# A helical minibinder against a bacterial ABM domain

This site on a bacterial ABM domain-containing protein posed a mixed chemical problem. Hydrophobic side chains lay among charged residues and exposed backbone, so a binder had to cover a greasy surface without stranding the polar groups around it.

Target sequence: MNELAAVIPFRAKAGSGEEVARLIASALPHVEDEAGTTTWLVLRSEADPDLIFLVDLFANPESRNAHMSGQAAKLILANVPPLLAESPSIHPATIVARKPASGRGDR

Starting binder: MSEKDVKIFLEYMQKYEKEKDNITDEEGYKLLKKFKKKVKDKNLKEMIKELMEYIEEPGHAKFALELLRIVYYEKIIEYLKR

Predicted complex (target, then binder):
């Protein structure tokens, strides 16, 4: 199996979590153009609203590379860091286990 | 990617990884500029150029270094295992 992931915590400056999440989410149209980015989640921590997680799944290593050098990543690079308390770290990861999303109902 | 470019990439990413919690974006930008100047590989140099166009001096340089590390890390590991 060649599927893999990346996890990126974003530590927003105090009070900026909602804006950081919105700016990251604004890259969604570019991500939708990426056939190899199979899951892309912008998550806001419930315990700390200024902590945002980006959780991405990719079909293969080439797809992760394309994403990280693509328009979504460049948009995030250009707009998000001024609102962060610290520079983000990118955590490439392998998938140890995954429960597939619920299938759509047949109609 | 040449063996020389692989060694240069490893040198600069090791410096970055060792120091990233302690360096400023200004220091990261200087590292990125030195790296760009030394690299011969067309694709790597072009990616560095593109990332530098999206950062204001010296802001965001550490995140640009993270993106660069991820994109080429697997290529470096694959090269070293062959």
């Amino acid at each position: 199996m060649n599927e893999l992931a990346a996890v990126i915590p974003f530590r927003a400056k105090a009070g900026s979590g909602e804006e950081v999440a919105r700016l990251i989410a604004s890259a969604l149209p570019h991500v939708e153009d990426e056939a190899g980015t199979t899951t892309w989640l912008v998550l806001r921590s419930e315990a700390d609203p200024d902590l945002i997680f980006l959780v991405d799944l990719f079909a293969n290593p080439e797809s992760r590379n394309a994403h990280m050098s693509g328009q979504a990543a460049k948009l995030i690079l250009a707009n998000v860091p001024p609102l962060l308390a610290e520079s983000p770290s990118i955590h490439p990861a392998t998938i140890v286990a995954r429960k597939p999303a619920s299938g759509r109902g047949d109609r | 990617m040449s063996e020389k470019d692989v060694k240069i990439f490893l040198e600069y990413m090791q410096k970055y990884e060792k120091e990233k919690d302690n360096i400023t974006d200004e220091e990261g930008y200087k590292l990125l500029k030195k790296f760009k100047k030394k690299v011969k590989d067309k694709n790597l140099k072009e990616m560095i150029k593109e990332l530098m166009e999206y950062i204001e001096e010296p802001g965001h340089a550490k995140f640009a270094l993270e993106l660069l590390r991820i994109v080429y890390y697997e290529k470096i590991i694959e090269y070293l295992k062959r």

All structures and binding outcomes here came from computation, and none was measured. Each variant was built on the reference, the best design up to that point, and compared with it.

## The hydrophobic patch and its rim

The first substitution, I70V, shortened a helix 4 side chain that rested on target Ile90 and Pro92. Predicted affinity went up, and this variant became the reference. Val70 kept target Ile90 and exchanged Pro92 for Met68, suggesting that the smaller branched residue settled more comfortably into the patch.

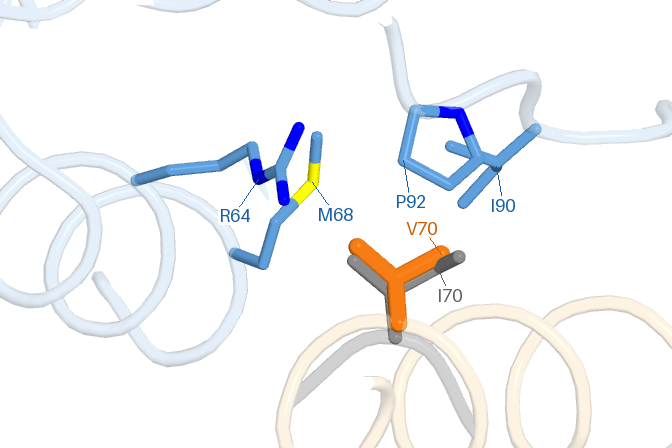
I70V beside target Met68, Ile90 and Pro92, with the old side chain gray, the new one orange and target residues blue. In every panel, a dashed line is a polar contact in that particular model; a bond that most other predictions lack is treated as absent in the text.

Y54W+F63Y altered two aromatics: Tyr54 in helix 3 lay against target Lys74 and Leu77, and Phe63 in helix 4 against Ile76, Leu77, Pro88 and Ile90. Should the binder carry both, its affinity was expected to fall. Trp54 traded target Leu77 for Ala78, while Tyr63 kept the same neighbours. Either leaving Leu77 or burying a hydroxyl could have been the cost.

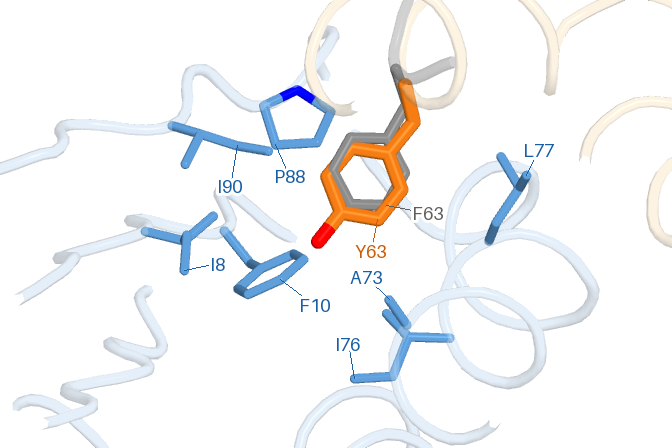
F63Y among target Phe10, Ile76, Leu77, Pro88 and Ile90.

H60L replaced a loop histidine that hydrogen-bonded to the backbone of target Leu77 and touched Ala78, Pro81 and Pro82. Versus the reference, this was predicted to be a far weaker binder. It had no reliable placement on the target, perhaps because leucine lacked the compact polar ring suited to this rim.

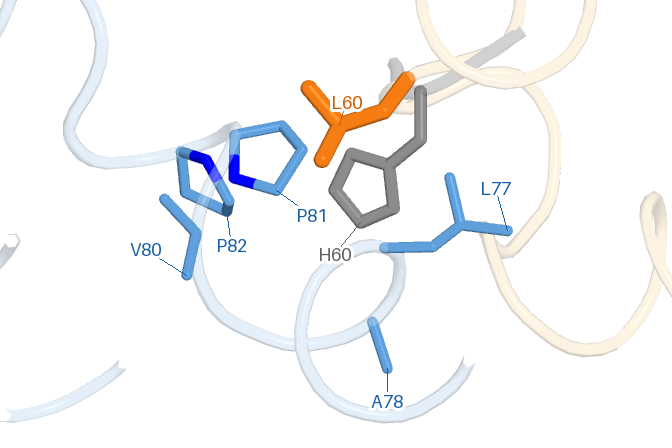
H60L laid onto the earlier design's pose, near target Leu77, Ala78, Pro81 and Pro82.

## Along the target's loop

In K20R+E66L, Lys20 of helix 1 had only grazed target Ser89, whereas Glu66 of helix 4 had contacted Ser89 and Ile90 and hydrogen-bonded to the latter's backbone. The pair rendered the modelled binder far less potent, with no dependable pose. I suspected the loss of glutamate, though neither substitution was tested alone.

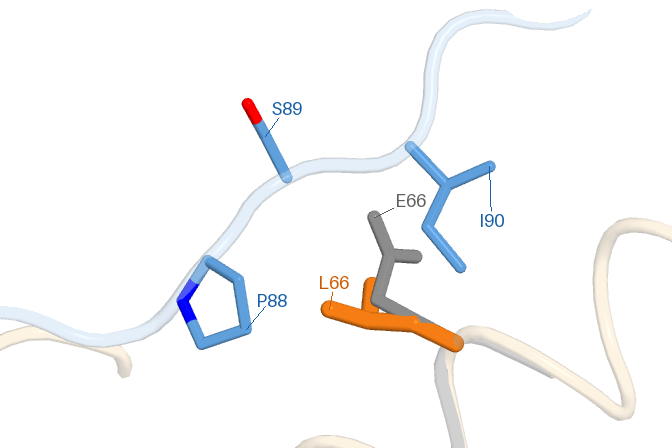
E66L beside target Pro88, Ser89 and Ile90.

I55Y+K62N changed Ile55, which touched target Leu77, and Lys62, which leaned on target Ser87. Predicted affinity went down. Tyr55 still met Leu77, but the shorter Asn62 hardly reached Ser87. Binder His60 also lost target Pro82 and binder Ala64 lost Leu77, as though the helices had shifted.

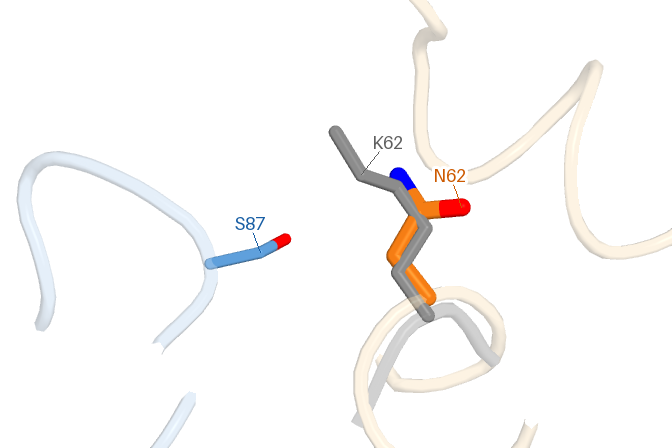
K62N beside target Ser87.

L67F+Y73L changed Leu67, nestled among target Met68, Leu77 and Ile90, and Tyr73, which brushed target Arg64 and Pro92. With this helix 4 pair, affinity was expected to fall. Phe67 added target Ala73 and Leu73 settled on Pro92, but binder Ala64 lost Leu77. The larger ring may have propped the surfaces apart.

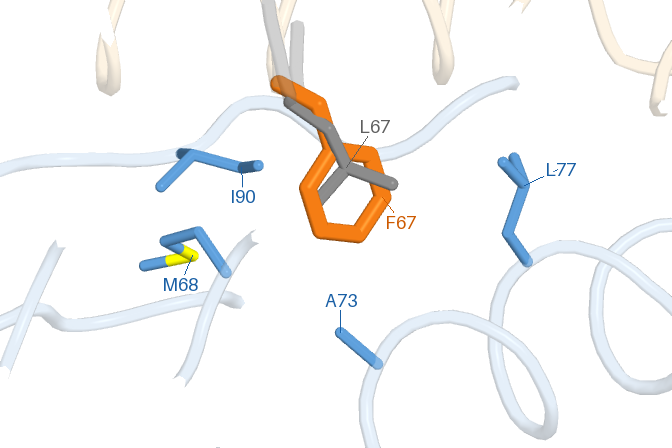
L67F among target Met68, Ala73, Leu77 and Ile90.

E66D kept the charge but shortened the side chain that ran past target Ser89 to the Ile90 backbone. Against the reference, it was computed to be a much weaker binder. No trustworthy pose emerged, suggesting that in this background the carboxylate needed its full reach.

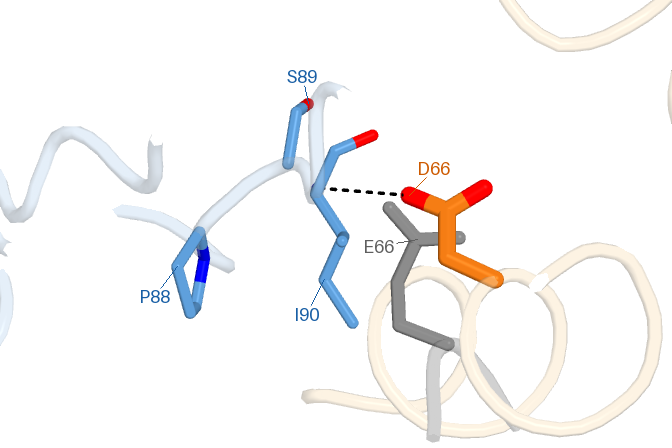
E66D beside target Pro88, Ser89 and Ile90.

## Around target Leu77

L44F+H60K combined a helix 3 position lacking any persistent target contact with the histidine bonded to target Leu77. In the prediction, the pair made the binder less potent. Phe44 remained uninvolved, while Lys60 hydrogen-bonded to the backbone of target Ala78 and left Pro81 and Pro82. A flexible donor seemed only a partial substitute for the ring.

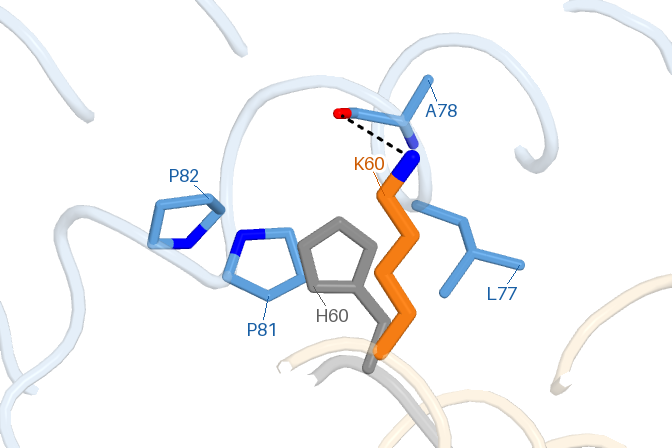
H60K near target Leu77, Ala78, Pro81 and Pro82.

Y54D+E66V replaced the tyrosine covering target Lys74 and Leu77 and the glutamate bonded to target Ile90. Predicted affinity dropped steeply, and the complex could not be modelled with confidence. Lost hydrophobic cover and a lost hydrogen bond were both plausible causes.

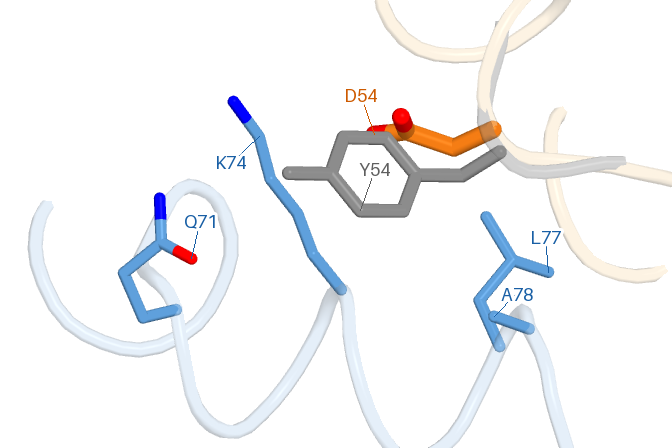
Y54D near target Lys74, Leu77 and Ala78.

H60Y+L67Y put tyrosines where histidine had met the target's Leu77 backbone and nearby prolines, and where leucine had met Met68, Leu77 and Ile90. Should the binder carry both, its affinity was expected to fall sharply. No convincing pose remained, possibly because the bulky phenols crowded one or both sites.

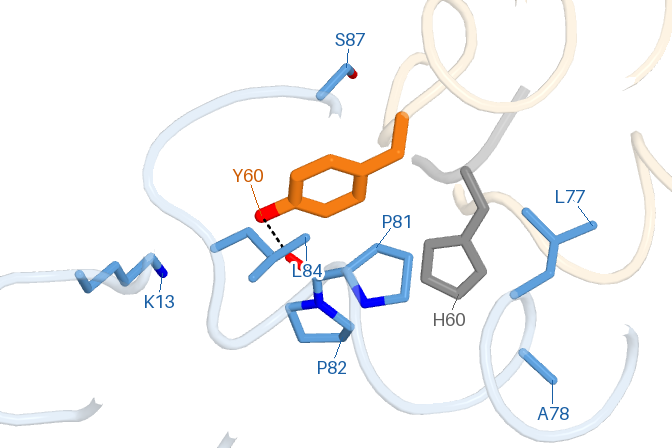
H60Y near target Leu77, Ala78, Pro81 and Pro82.

Y54W+H60W enlarged two binder residues at target Leu77, the one lying against it and the one bonded to its backbone. Versus the reference, this was predicted to bind far more weakly. Its placement was uncertain, so crowding by the indoles was only a guess.

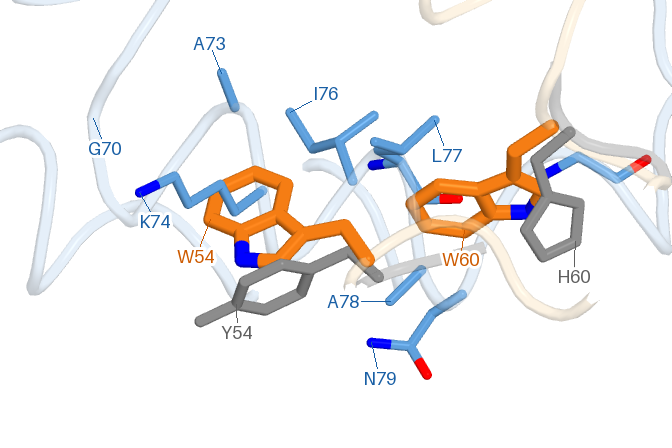
Y54W+H60W laid onto the earlier design's pose, around target Lys74, Leu77, Ala78 and Pro81.

Y54R+E66L exchanged the ring over target Lys74 and Leu77 for a cation, and the acid at target Ser89 and Ile90 for a hydrocarbon. Together they left the modelled binder much less potent and without a settled pose. Arginine may have repelled Lys74, and a leucine side chain could offer no hydrogen bond.

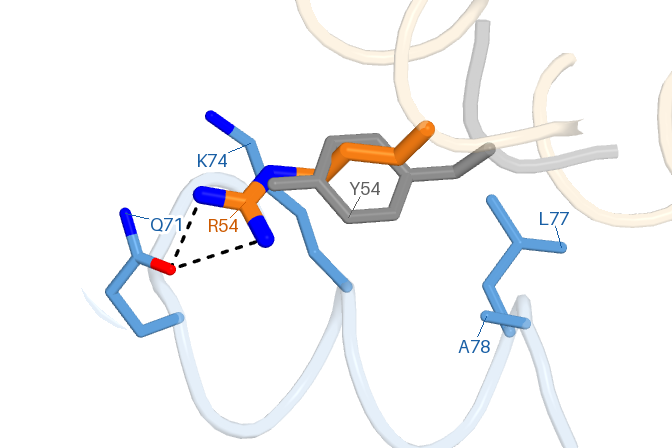
Y54R near target Lys74, Leu77 and Ala78.

## Helix 4 against target Met68

L67V+V71A trimmed Leu67, in contact with target Met68, Leu77 and Ile90, and Val71, which touched target Asn65 and Met68 and bonded to Asn65 through its own backbone. Predicted affinity stayed about the same, and the reference was retained. Val67 lost Leu77, Ala71 kept its hydrogen bond and Met68, and binder Val70 gained target Arg64. The gain and loss may have cancelled.

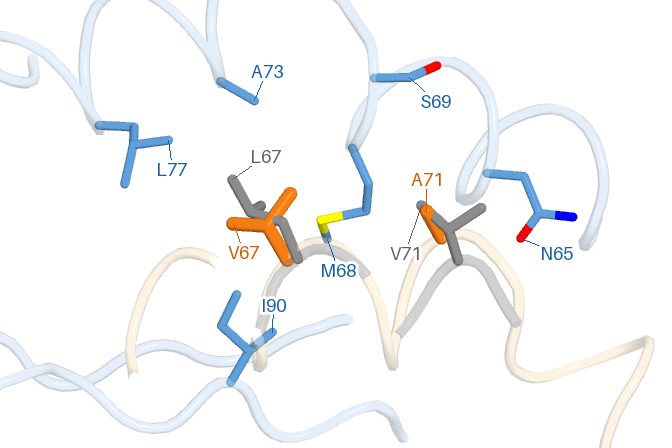
L67V+V71A against target Asn65, Met68, Leu77 and Ile90.

P58K+V71A paired the same trimming beside target Asn65 and Met68 with replacement of a helix 3 proline that had no lasting target contact. With both in place, affinity was expected to rise substantially, and they joined I70V in the reference. Lys58 only skimmed target Ala78, and Ala71 behaved as before. Binder Tyr54 gained a hydrogen bond to the target's Leu77 backbone, Lys62 gained one to target Ser89, and Val70 reached target Arg64, although some packing on target Lys74, Leu77 and Pro82 was lost. Removing the proline and shrinking the valine may together have let the helices reseat.

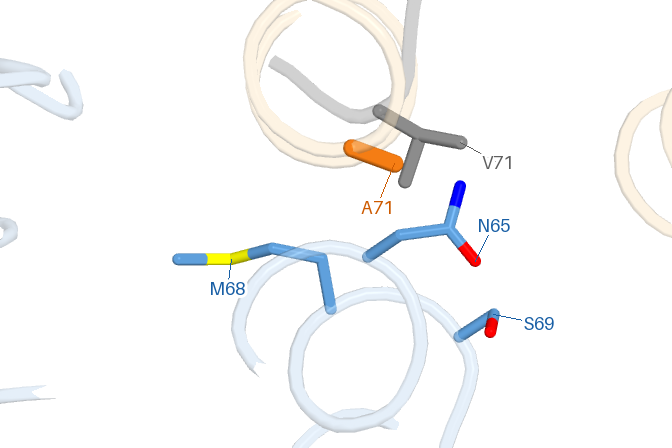
V71A beside target Asn65, Met68 and Ser69.

V70W+A71S changed Val70, now surrounded by target Arg64, Met68, Ile90 and Pro92, and Ala71, beside target Asn65 and Met68. Compared with the new reference, this was computed to be a far weaker binder. Trp70 bonded to the Ile90 backbone but left Arg64 and Met68, binder Arg69 lost its own bond to Ile90, and Ser71 made only glancing contact. The indole probably levered helix 4 away.

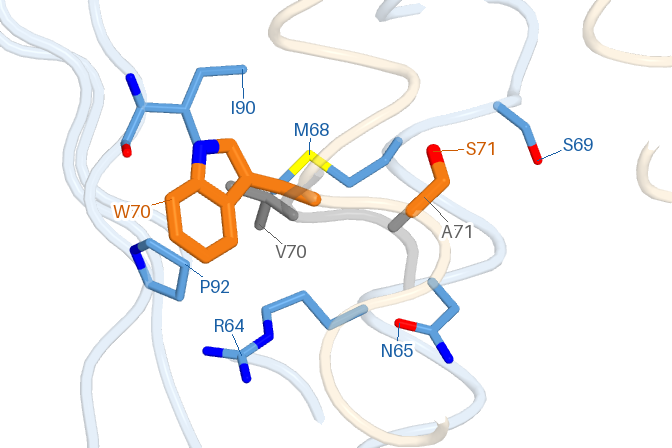
V70W+A71S against target Arg64, Asn65, Met68, Ile90 and Pro92.

## The polar borders

Y54L+E66D altered the residues hydrogen-bonded to the backbones of target Leu77 and Ile90, respectively. The pair left the modelled binder about equally potent and was not carried forward. Leu54 lay on target Lys74 and Leu77, Asp66 kept the Ile90 bond, and binder Glu50 and Lys58 gained packing on target Lys74 and Ala78. Aspartate's earlier penalty thus seemed to depend on context, perhaps on how closely helix 4 sat.

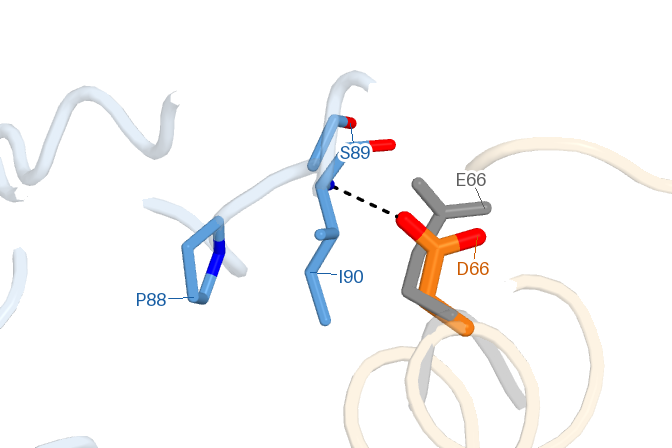
E66D alongside target Pro88, Ser89 and Ile90.

L67K+R69E put a charge where leucine had met target Met68, Leu77 and Ile90, and reversed that of the arginine bonded to the Ile90 backbone. Predicted affinity went down sharply, leaving no credible pose. Burying an amine or removing a hydrogen-bond donor could each have explained it.

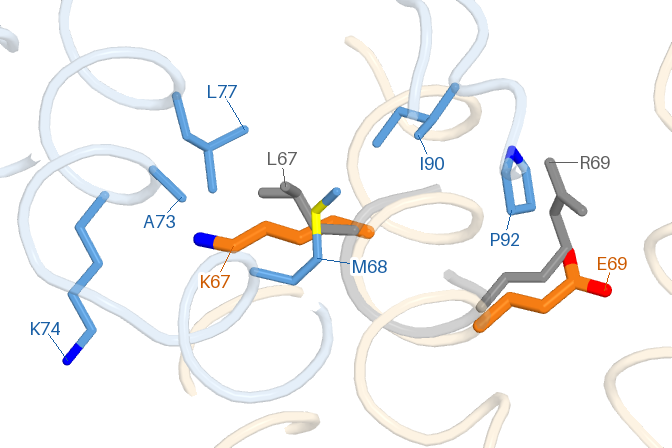
L67K+R69E near target Met68, Leu77, Ile90 and Pro92.

E50Y+Y54L replaced the helix 3 glutamate salt-bridged to target Lys74 and the tyrosine bonded to target Leu77. Should the binder carry both, its affinity was expected to hold roughly steady, so the reference stood. Tyr50 lay along Lys74, Leu54 covered target Leu77 and Ala78, and binder Lys58 also reached Ala78. Added packing apparently offset the lost polar interactions.

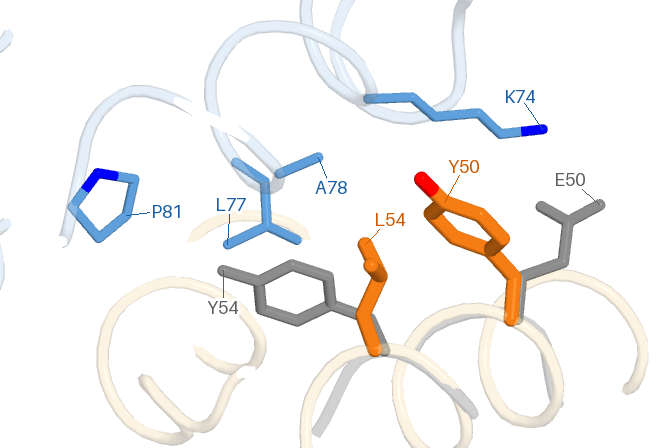
E50Y+Y54L beside target Lys74, Leu77 and Ala78.

L67V+E74S shortened the leucine among target Met68, Leu77 and Ile90 and a helix 4 glutamate resting on target Pro61. Versus the reference, this was predicted to be the stronger binder, and both substitutions were kept. Val67 held Met68 and Leu77, while Ser74 retained Pro61 and hydrogen-bonded to target Arg64. Binder Met47 gained target Met68, and Lys62 bonded to the target's Ser87 backbone. Smaller side chains may have allowed a closer approach, though neither substitution was isolated.

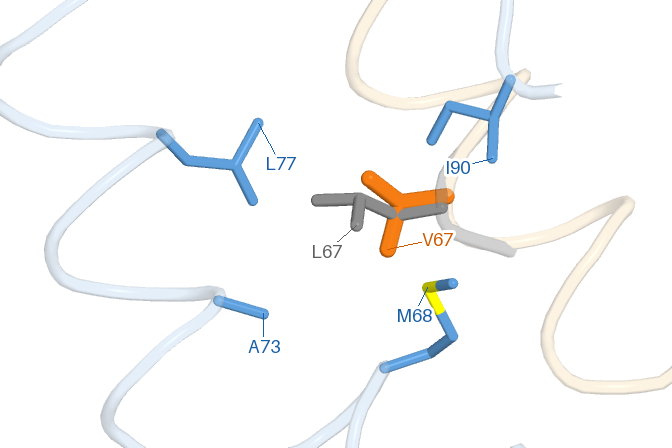
L67V among target Met68, Ala73, Leu77 and Ile90.

## The interface as a whole

The best design carried P58K+L67V+I70V+V71A+E74S and ranked far above the start in predicted binding.

Final binder: MSEKDVKIFLEYMQKYEKEKDNITDEEGYKLLKKFKKKVKDKNLKEMIKELMEYIEEKGHAKFALEVLRVAYYSKIIEYLKR

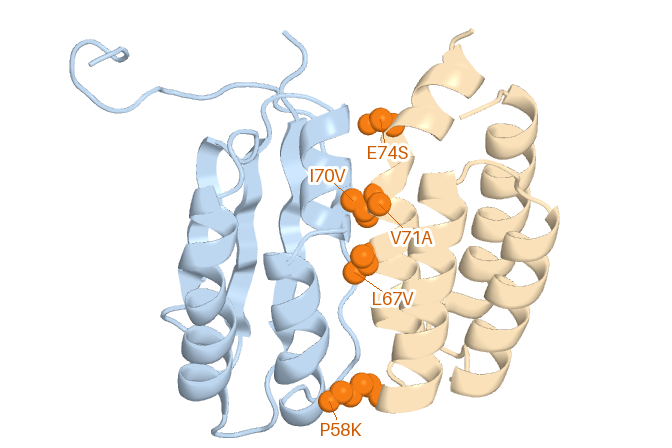
The final complex, with the target pale blue, the binder pale orange and side chains differing from the start as orange spheres.

The predictions favored a compact hydrophobic face, with binder Phe63, Val67, Val70 and Ala71 covering target Met68, Leu77 and Ile90. Leucine also served at binder position 67, and tyrosine or leucine at 54. Around that centre they favored hydrogen-bonding side chains: binder Lys62, Glu66 and Arg69 along the target's Ser87 to Ile90 loop, and Ser74 facing target Arg64. Histidine remained the preferred residue at binder position 60, and lysine at 58 was favored in company with Ala71.

They disfavored variants with aromatics at binder positions 67 or 70, a charge at 67, charged residues or tryptophan at 54, or a hydrocarbon in place of the acid at 66, although all of those came from paired substitutions.